Client: The target is a UTRA domain-containing protein from Streptomyces: METAIRRDTAPSQVAELLGIASADQTVIRARHMYDGDRLVQLADSYVPVDVAEAASIESPDPGLGGIISRMRDAGFEQTEAIEEITLYAATSVEAEAFGVEVGSNLLQITHTGYTKTGRAVEVTVHRPSPGWVLRYSPPIS

The starting minibinder is: MRRRLRFRAKTLDELLLLMALMYQRIPDDEAAREEFLAAVAKGLEGLKLKDDDYWYLDIDVPYFPEQ

Co-folded model of the target and the binder:
């Protein structure tokens, strides 16, 4: 897995989901996820700077359980999430990455994680490959 | 964590395509496919065109992207 980390403003739709101003900074973790040599997912995670600093998630290796575990340990546990599923047309980036034609219909899955107080603390935009399969992940209650 | 799948599409044609693409990603398991289809049938009772001119279909299933 390859990870690039930076601070930047989020796309306007992501800023809206996080409930922040479009000019506000976020910590962005851009990931390429592999199964062997095959790229299976692009994933960009956006976290408000205050949350990211408290959870110390600007390091490339957040440890076991990833940023969600780090955020939980810092007091930002996600108790609810919406997984919004939409279509997008493959750009040259996804076409090269996944071996599809530009303009192909692909799935985007936008995860918004909410704390028990209702604050959105993390948005991850997933762009899985066409061969990607959903995992069974029953709710923990 | 409680998770909700929310399908969002500009047209019903796009929603149909989106559902077909998602169905291809359900594990090859009869129970998983039956559960997904039942959740879709239930979710269609609340199918809704919202103020942003998008169709929204919410379903509850235990199948999610990893992380």
């Amino acid at each position: 897995m390859e990870t690039a980390i930076r601070r930047d403003t989020a796309p306007s739709q992501v800023a809206e989901l996080l409930g922040i101003a479009s000019a506000d900074q976020t910590v962005i973790r851009a990931r390429h996820m592999y199964d062997g040599d095959r790229l299976v997912q692009l994933a960009d995670s956006y976290v408000p700077v205050d949350v990211a600093e408290a959870a110390s998630i600007e390091s490339p290796d957040p440890g076991l359980g990833g940023i969600i575990s780090r955020m939980r340990d810092a007091g930002f546990e996600q108790t609810e999430a919406i997984e919004e599923i939409t279509l997008y047309a493959a750009t040259s980036v996804e076409a090269e990455a996944f071996g599809v034609e530009v303009g192909s219909n692909l799935l985007q899955i936008t995860h918004t994680g909410y704390t028990k107080t209702g604050r959105a603390v993390e948005v991850t935009v997933h762009r899985p490959s066409p061969g990607w399969v959903l995992r069974y992940s029953p709710p923990i209650s | 964590m409680r998770r909700r799948l929310r399908f969002r599409a500009k047209t019903l044609d796009e929603l149909l395509l989106l559902m077909a693409l998602m169905y291809q990603r359900i594990p090859d398991d009869e129970a998983a496919r039956e559960e997904f289809l039942a959740a879709v049938a239930k979710g269609l009772e609340g199918l809704k065109l919202k103020d942003d001119d998008y169709w929204y279909l919410d379903i509850d299933v235990p199948y999610f992207p990893e992380q």

Where do they meet?

Consultant: The binder's first strand pairs with the target strand from T79 to I85. Its first helix covers target L87, L107 and L134, and its tail follows target L134 to S137. Nothing here is measured: structures and binding effects all come from a model. Each step alters the parent, the best design so far.

Client: Do L5->Y, R8->L and L17->V together gain binding?

Consultant: No, predicted binding falls sharply. Strand positions 5 and 8 keep their contacts, but the shorter V17 on the helix loses target N105. Leucine also removes a positive charge beside target E84, which may contribute. The starting design remains the parent.

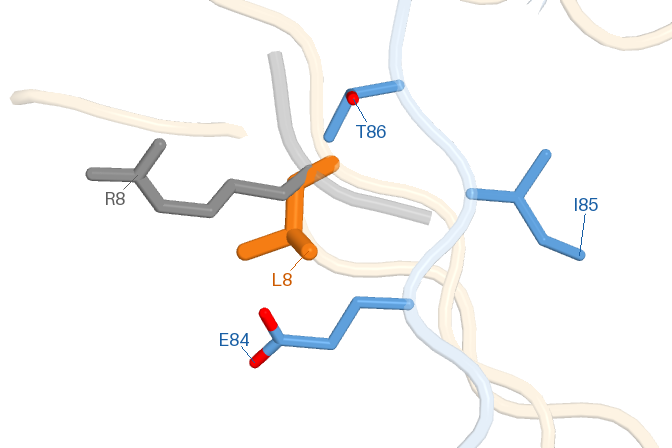
R8->L beside target E84, I85 and T86, with the old side chain gray, the new orange and the target blue. Here and below, any dashes link polar atoms that lie close in one sampled model; the discussion ignores those that don't recur across predictions.

Client: Do R2->K and R8->K undermine what the parent does well?

Consultant: No, they build on it in the prediction, and both carry forward. K2 still pairs with the backbone of target T79 and A81, and K8 still rests against target E84 and T86. Charge is preserved, and the unchanged contacts don't explain the gain.

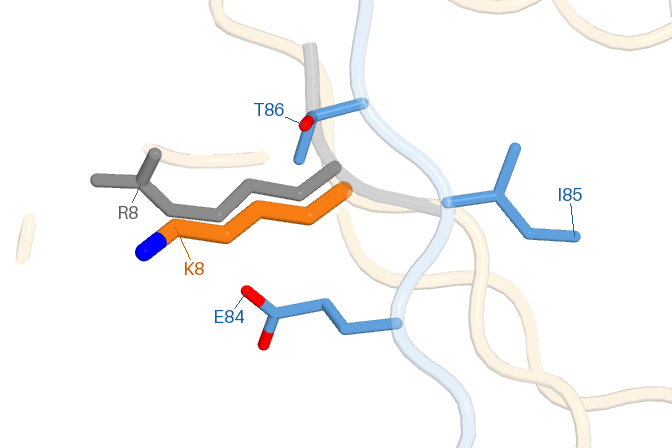
R8->K beside target E84, I85 and T86.

Client: Evaluate K8->A with F64->L: better, worse or equivalent?

Consultant: A worse predicted binder, so the parent stays. A8 loses target T86 and its own charge. In the tail, L64 gives up phenylalanine's packing on target E83 and backbone bond to target R135. Either loss could be responsible.

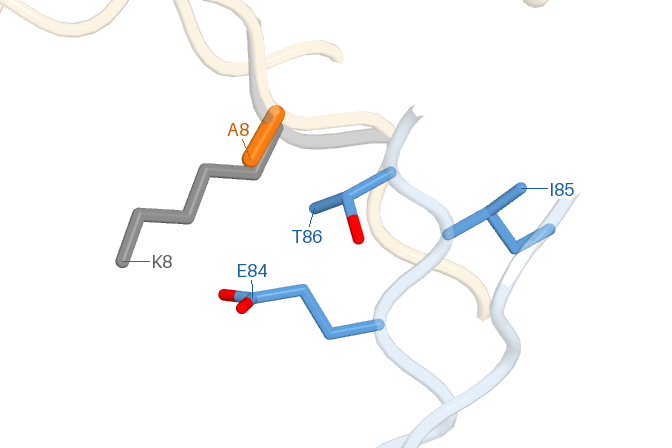
K8->A beside target E84, I85 and T86.

Client: How does L17->E with R25->H rank?

Consultant: Above the parent in predicted binding, so it becomes the new parent. On the helix, E17 adds a hydrogen bond to target N105, which leucine's side chain cannot make. H25 trades hydrogen bonds to the backbone of target S129 and P130 for one to W132, and nestles against target P128 and G131. A compact ring may suit that loop, though the two effects cannot be separated.

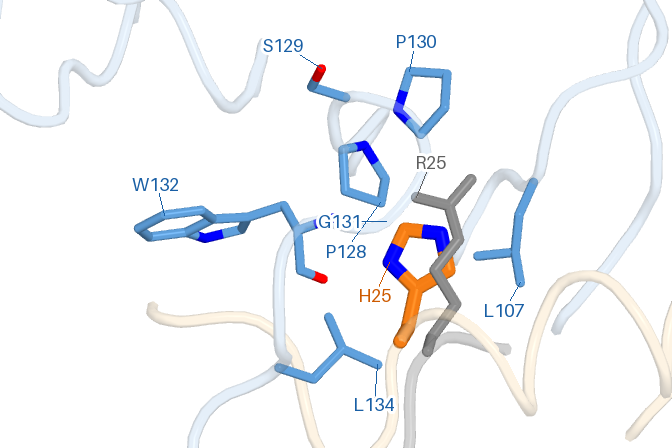
R25->H at the target loop from P128 to W132, with L107 and L134.

Client: Is R4->H with E66->Y a gain-of-binding variant?

Consultant: No, predicted binding is neutral. H4 keeps the strand pairing and adds packing on target I82. E66 only grazed the target, whereas Y66 lies against target R135 and Y136 and bonds to R135's backbone. The extra contacts bring no clear benefit, and neither substitution is kept.

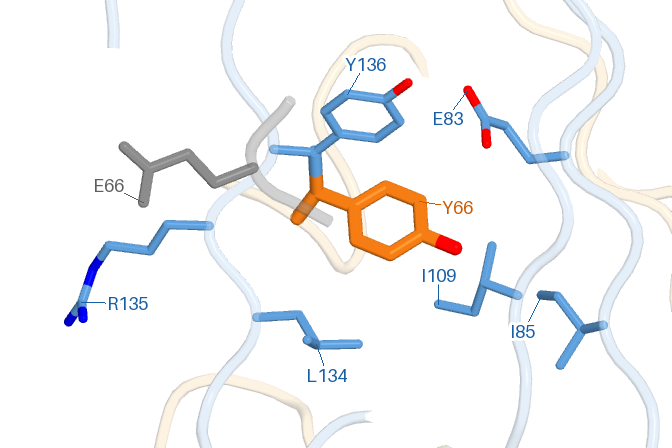
E66->Y near target R135 and Y136, with the old binder laid onto the new pose.

Client: Do P27->K, P62->E and E66->D undermine the parent?

Consultant: Yes, the model expects weaker binding, so they are dropped. K27 still touches target V133 but brings positive charge near target R135. Position 62 moves from target Y136 to P139, and D66 remains peripheral. Repulsion and the loss of two loop-stiffening prolines are plausible causes.

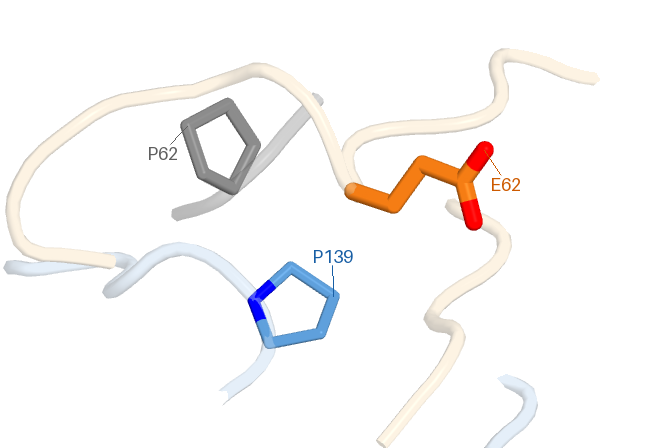
P62->E near target P139, with the old binder laid onto the new pose.

Client: How would you evaluate R4->A, L18->V and R33->K?

Consultant: A better predicted binder, and all three carry forward. A4 keeps its backbone bonds to target A81 and E83, V18 still covers target I85, T86 and L87, and K33, on the second helix, makes no lasting contact. Elsewhere, K8 gains a salt bridge to target E84 and L21 reaches target L87. The smaller valine may let the helix settle differently.

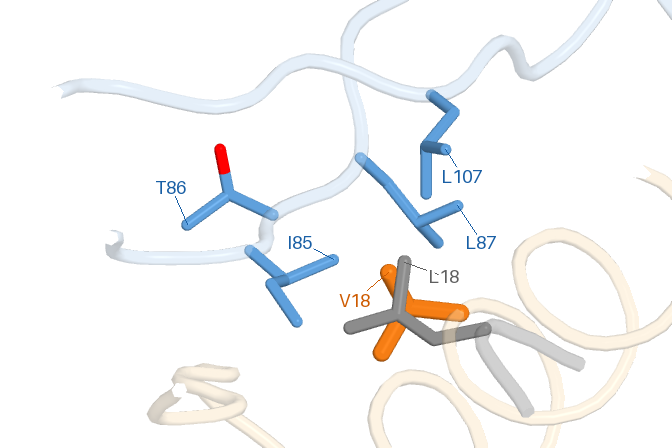
L18->V among target I85, T86, L87 and L107.

Client: Where does L21->M with L57->V rank?

Consultant: Level with the parent, by prediction, so neither is kept. Flexible M21 extends leucine's contacts with target L87 and L106 to N105 and L107, but binder E14 loses target L87, perhaps offsetting that. Position 57, on the third strand, stays outside the interface.

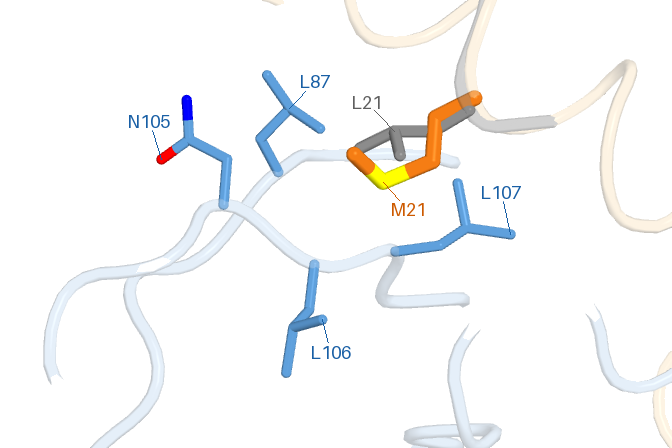
L21->M against target L87, N105, L106 and L107.

Client: Do M1->A, Y56->Q and Q67->N gain binding?

Consultant: No, they lose a great deal of predicted binding and are discarded. M1 lay along target Q78 to A81, which alanine hardly reaches. Q56 loses a glancing contact with target E84, and the shorter N67 loses the hydrogen bond to target R31 and packing on target I68. Both ends of the binder appear to loosen.

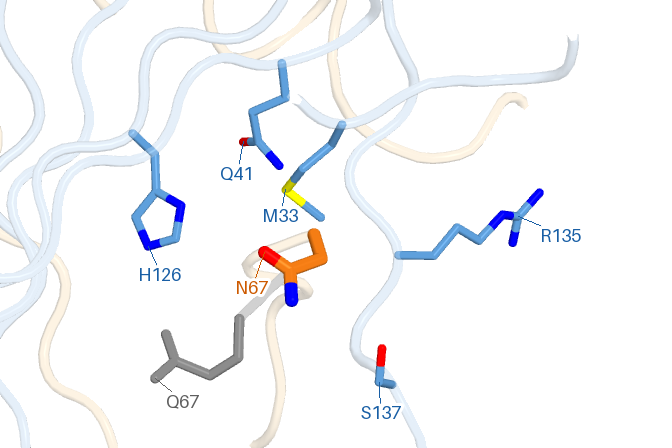
Q67->N near target M33, Q41 and H126, with the old binder laid onto the new pose.

Client: Do M1->S, R3->Y and A4->R undermine the parent?

Consultant: Yes, predicted binding drops, and the parent stands. S1 loses methionine's packing, Y3 swaps hydrogen bonds to target S137 for packing on target A81 and P139, and R4 loses the backbone bond to target A81. Binder P62 and F64 also lose backbone bonds, suggesting that the first strand helps position the tail.

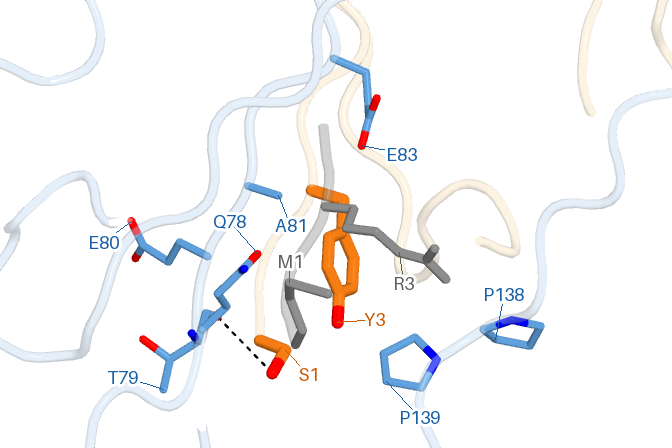
M1->S and R3->Y near target Q78 to A81, E83 and P139.

Client: Are L16->D and Q24->P better, worse or equivalent?

Consultant: Far worse in the prediction, so neither stays. Position 16 has no lasting target contact either way, and position 24 only brushes target G131, plus V133 as proline. The contacts don't explain the drop. Both sit in the first helix, which proline and aspartate could destabilize.

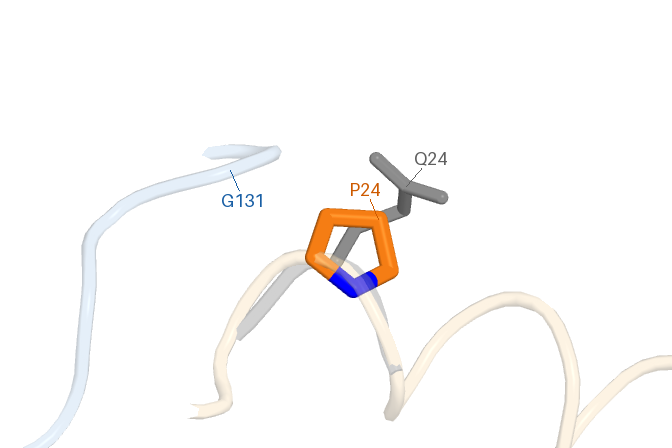
Q24->P beside target G131.

Client: How does M1->S with F7->Y rank?

Consultant: Below the parent in modelled binding, so it is set aside. Of methionine's contacts, S1 keeps only target T79. Y7 packs on target I85 as phenylalanine did, but brings a polar hydroxyl to a hydrophobic contact. Either could cost binding.

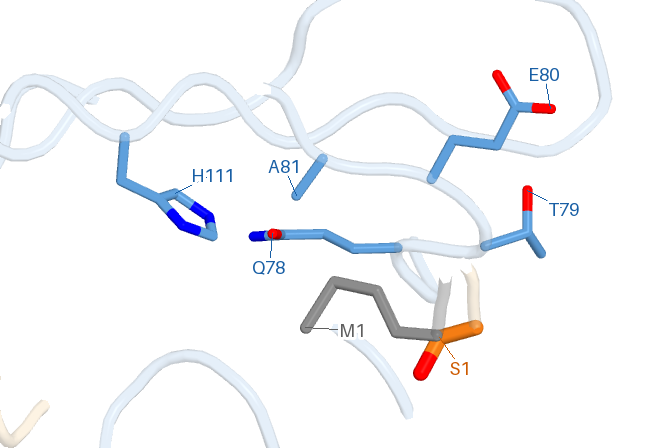
M1->S beside target Q78 to A81.

Client: Should M1->A, R6->I and V18->N count as gaining binding?

Consultant: No, predicted binding falls steeply, and the parent is retained. The model cannot place this variant reliably, so its contacts are unknown. Previously, M1 covered target Q78 to A81, R6 lay on target I82, and V18 on target I85 and L87. Polar asparagine probably suits that greasy patch poorly.

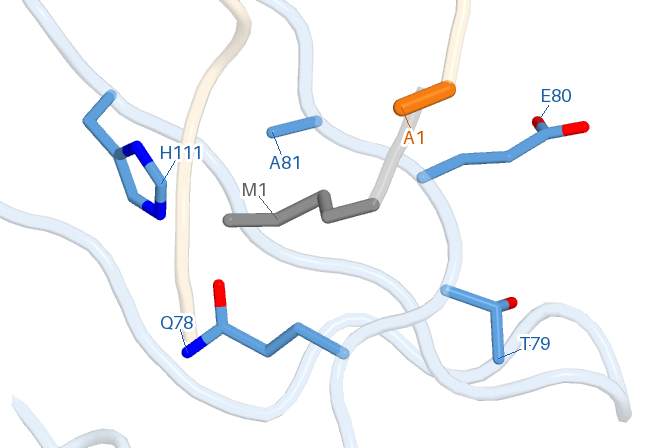
M1->A near target Q78 to A81, with the variant laid onto the earlier design's pose.

Client: Do A4->I and E30->P undermine the parent?

Consultant: No, they keep pace in the prediction, without replacing it. I4 makes alanine's backbone bonds to target A81 and E83, which need no particular side chain. Position 30, on the second helix, stays clear of the target.

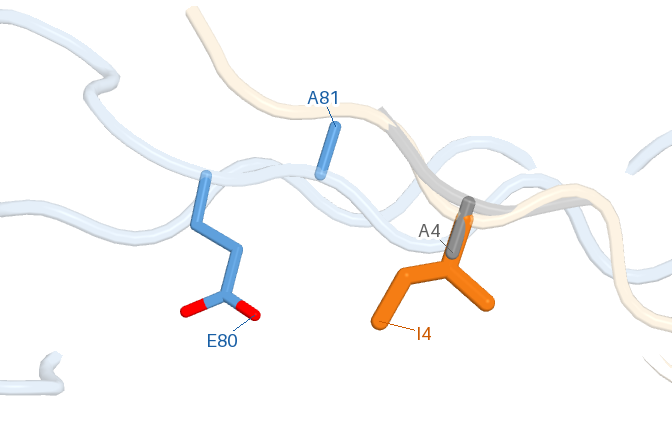
A4->I beside target E80 and A81.

Client: What is your evaluation of R6->E with E17->L?

Consultant: A worse predicted binder, so the parent holds. E6 keeps the strand pairing but loses target I82 and puts negative charge near target E84. L17 keeps target L87 but loses N105 and its hydrogen bond. Both changes plausibly hurt.

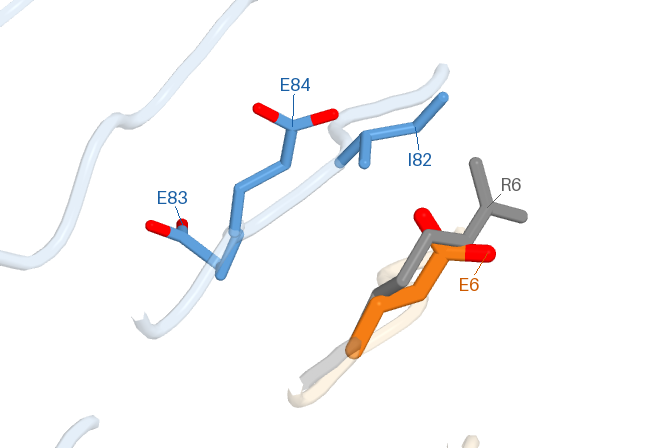
R6->E beside target I82, E83 and E84.

Client: Where do R3->M and A4->E rank?

Consultant: Far below the parent in predicted binding, and they are not kept. M3 packs on target A81 and E83 but loses arginine's hydrogen bonds to target S137, and binder P62 loses its bond there too. E4 keeps the strand pairing, though it adds negative charge along an already acidic target strand.

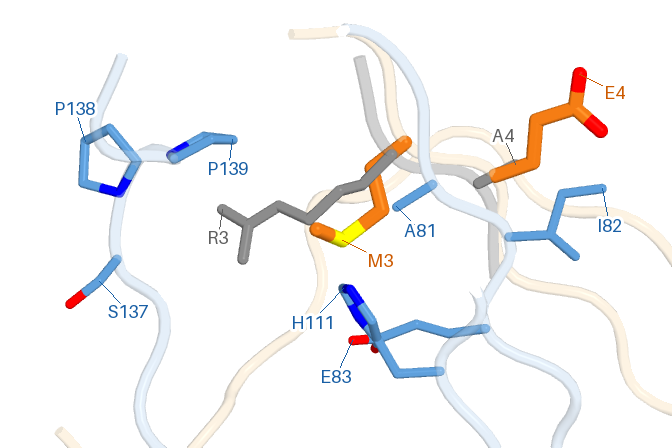
R3->M and A4->E near target A81 to E83 and S137.

Client: Which design is best overall?

Consultant: The one carrying R2->K, R4->A, R8->K, L17->E, L18->V, R25->H and R33->K. It is predicted to bind far better than the start, with a confidently modelled interface: MKRALRFKAKTLDELLEVMALMYQHIPDDEAAKEEFLAAVAKGLEGLKLKDDDYWYLDIDVPYFPEQ

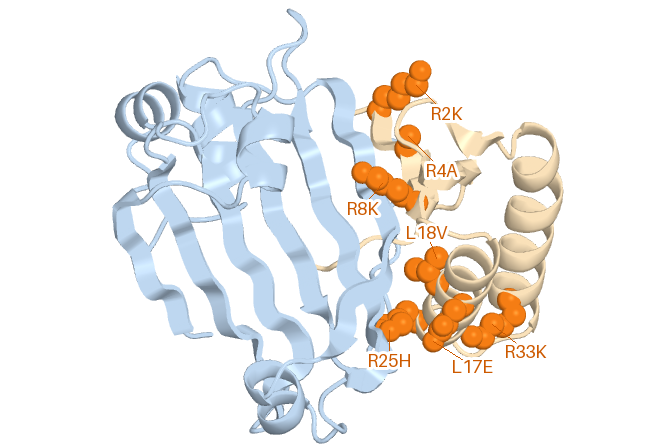
The final complex, target pale blue and binder pale orange, with side chains that differ from the start as orange spheres.

Client: What does this target want from a binder?

Consultant: Substitutions always came in groups, so single-position preferences are inferences. The predictions favor a strand paired with target T79 to I85, with long, hydrophobic M1 at its tip, R3 hydrogen-bonding to target S137, and positive R6 and K8 near target E84. Position 4 tolerates varied side chains.

They favor hydrophobic binder residues 5, 7, 18, 21 and 22 over target I85, L87 and L107, flanked by E17 bonding to target N105 and H25 in the target's P128 to W132 loop. In the tail, they favor keeping P62 and F64 along target R135 to S137, and Q67 by target R31.

They disfavor shortening residue 1, placing like charges near target E84 or R135, making position 18 polar, and putting helix-breaking residues within the first helix.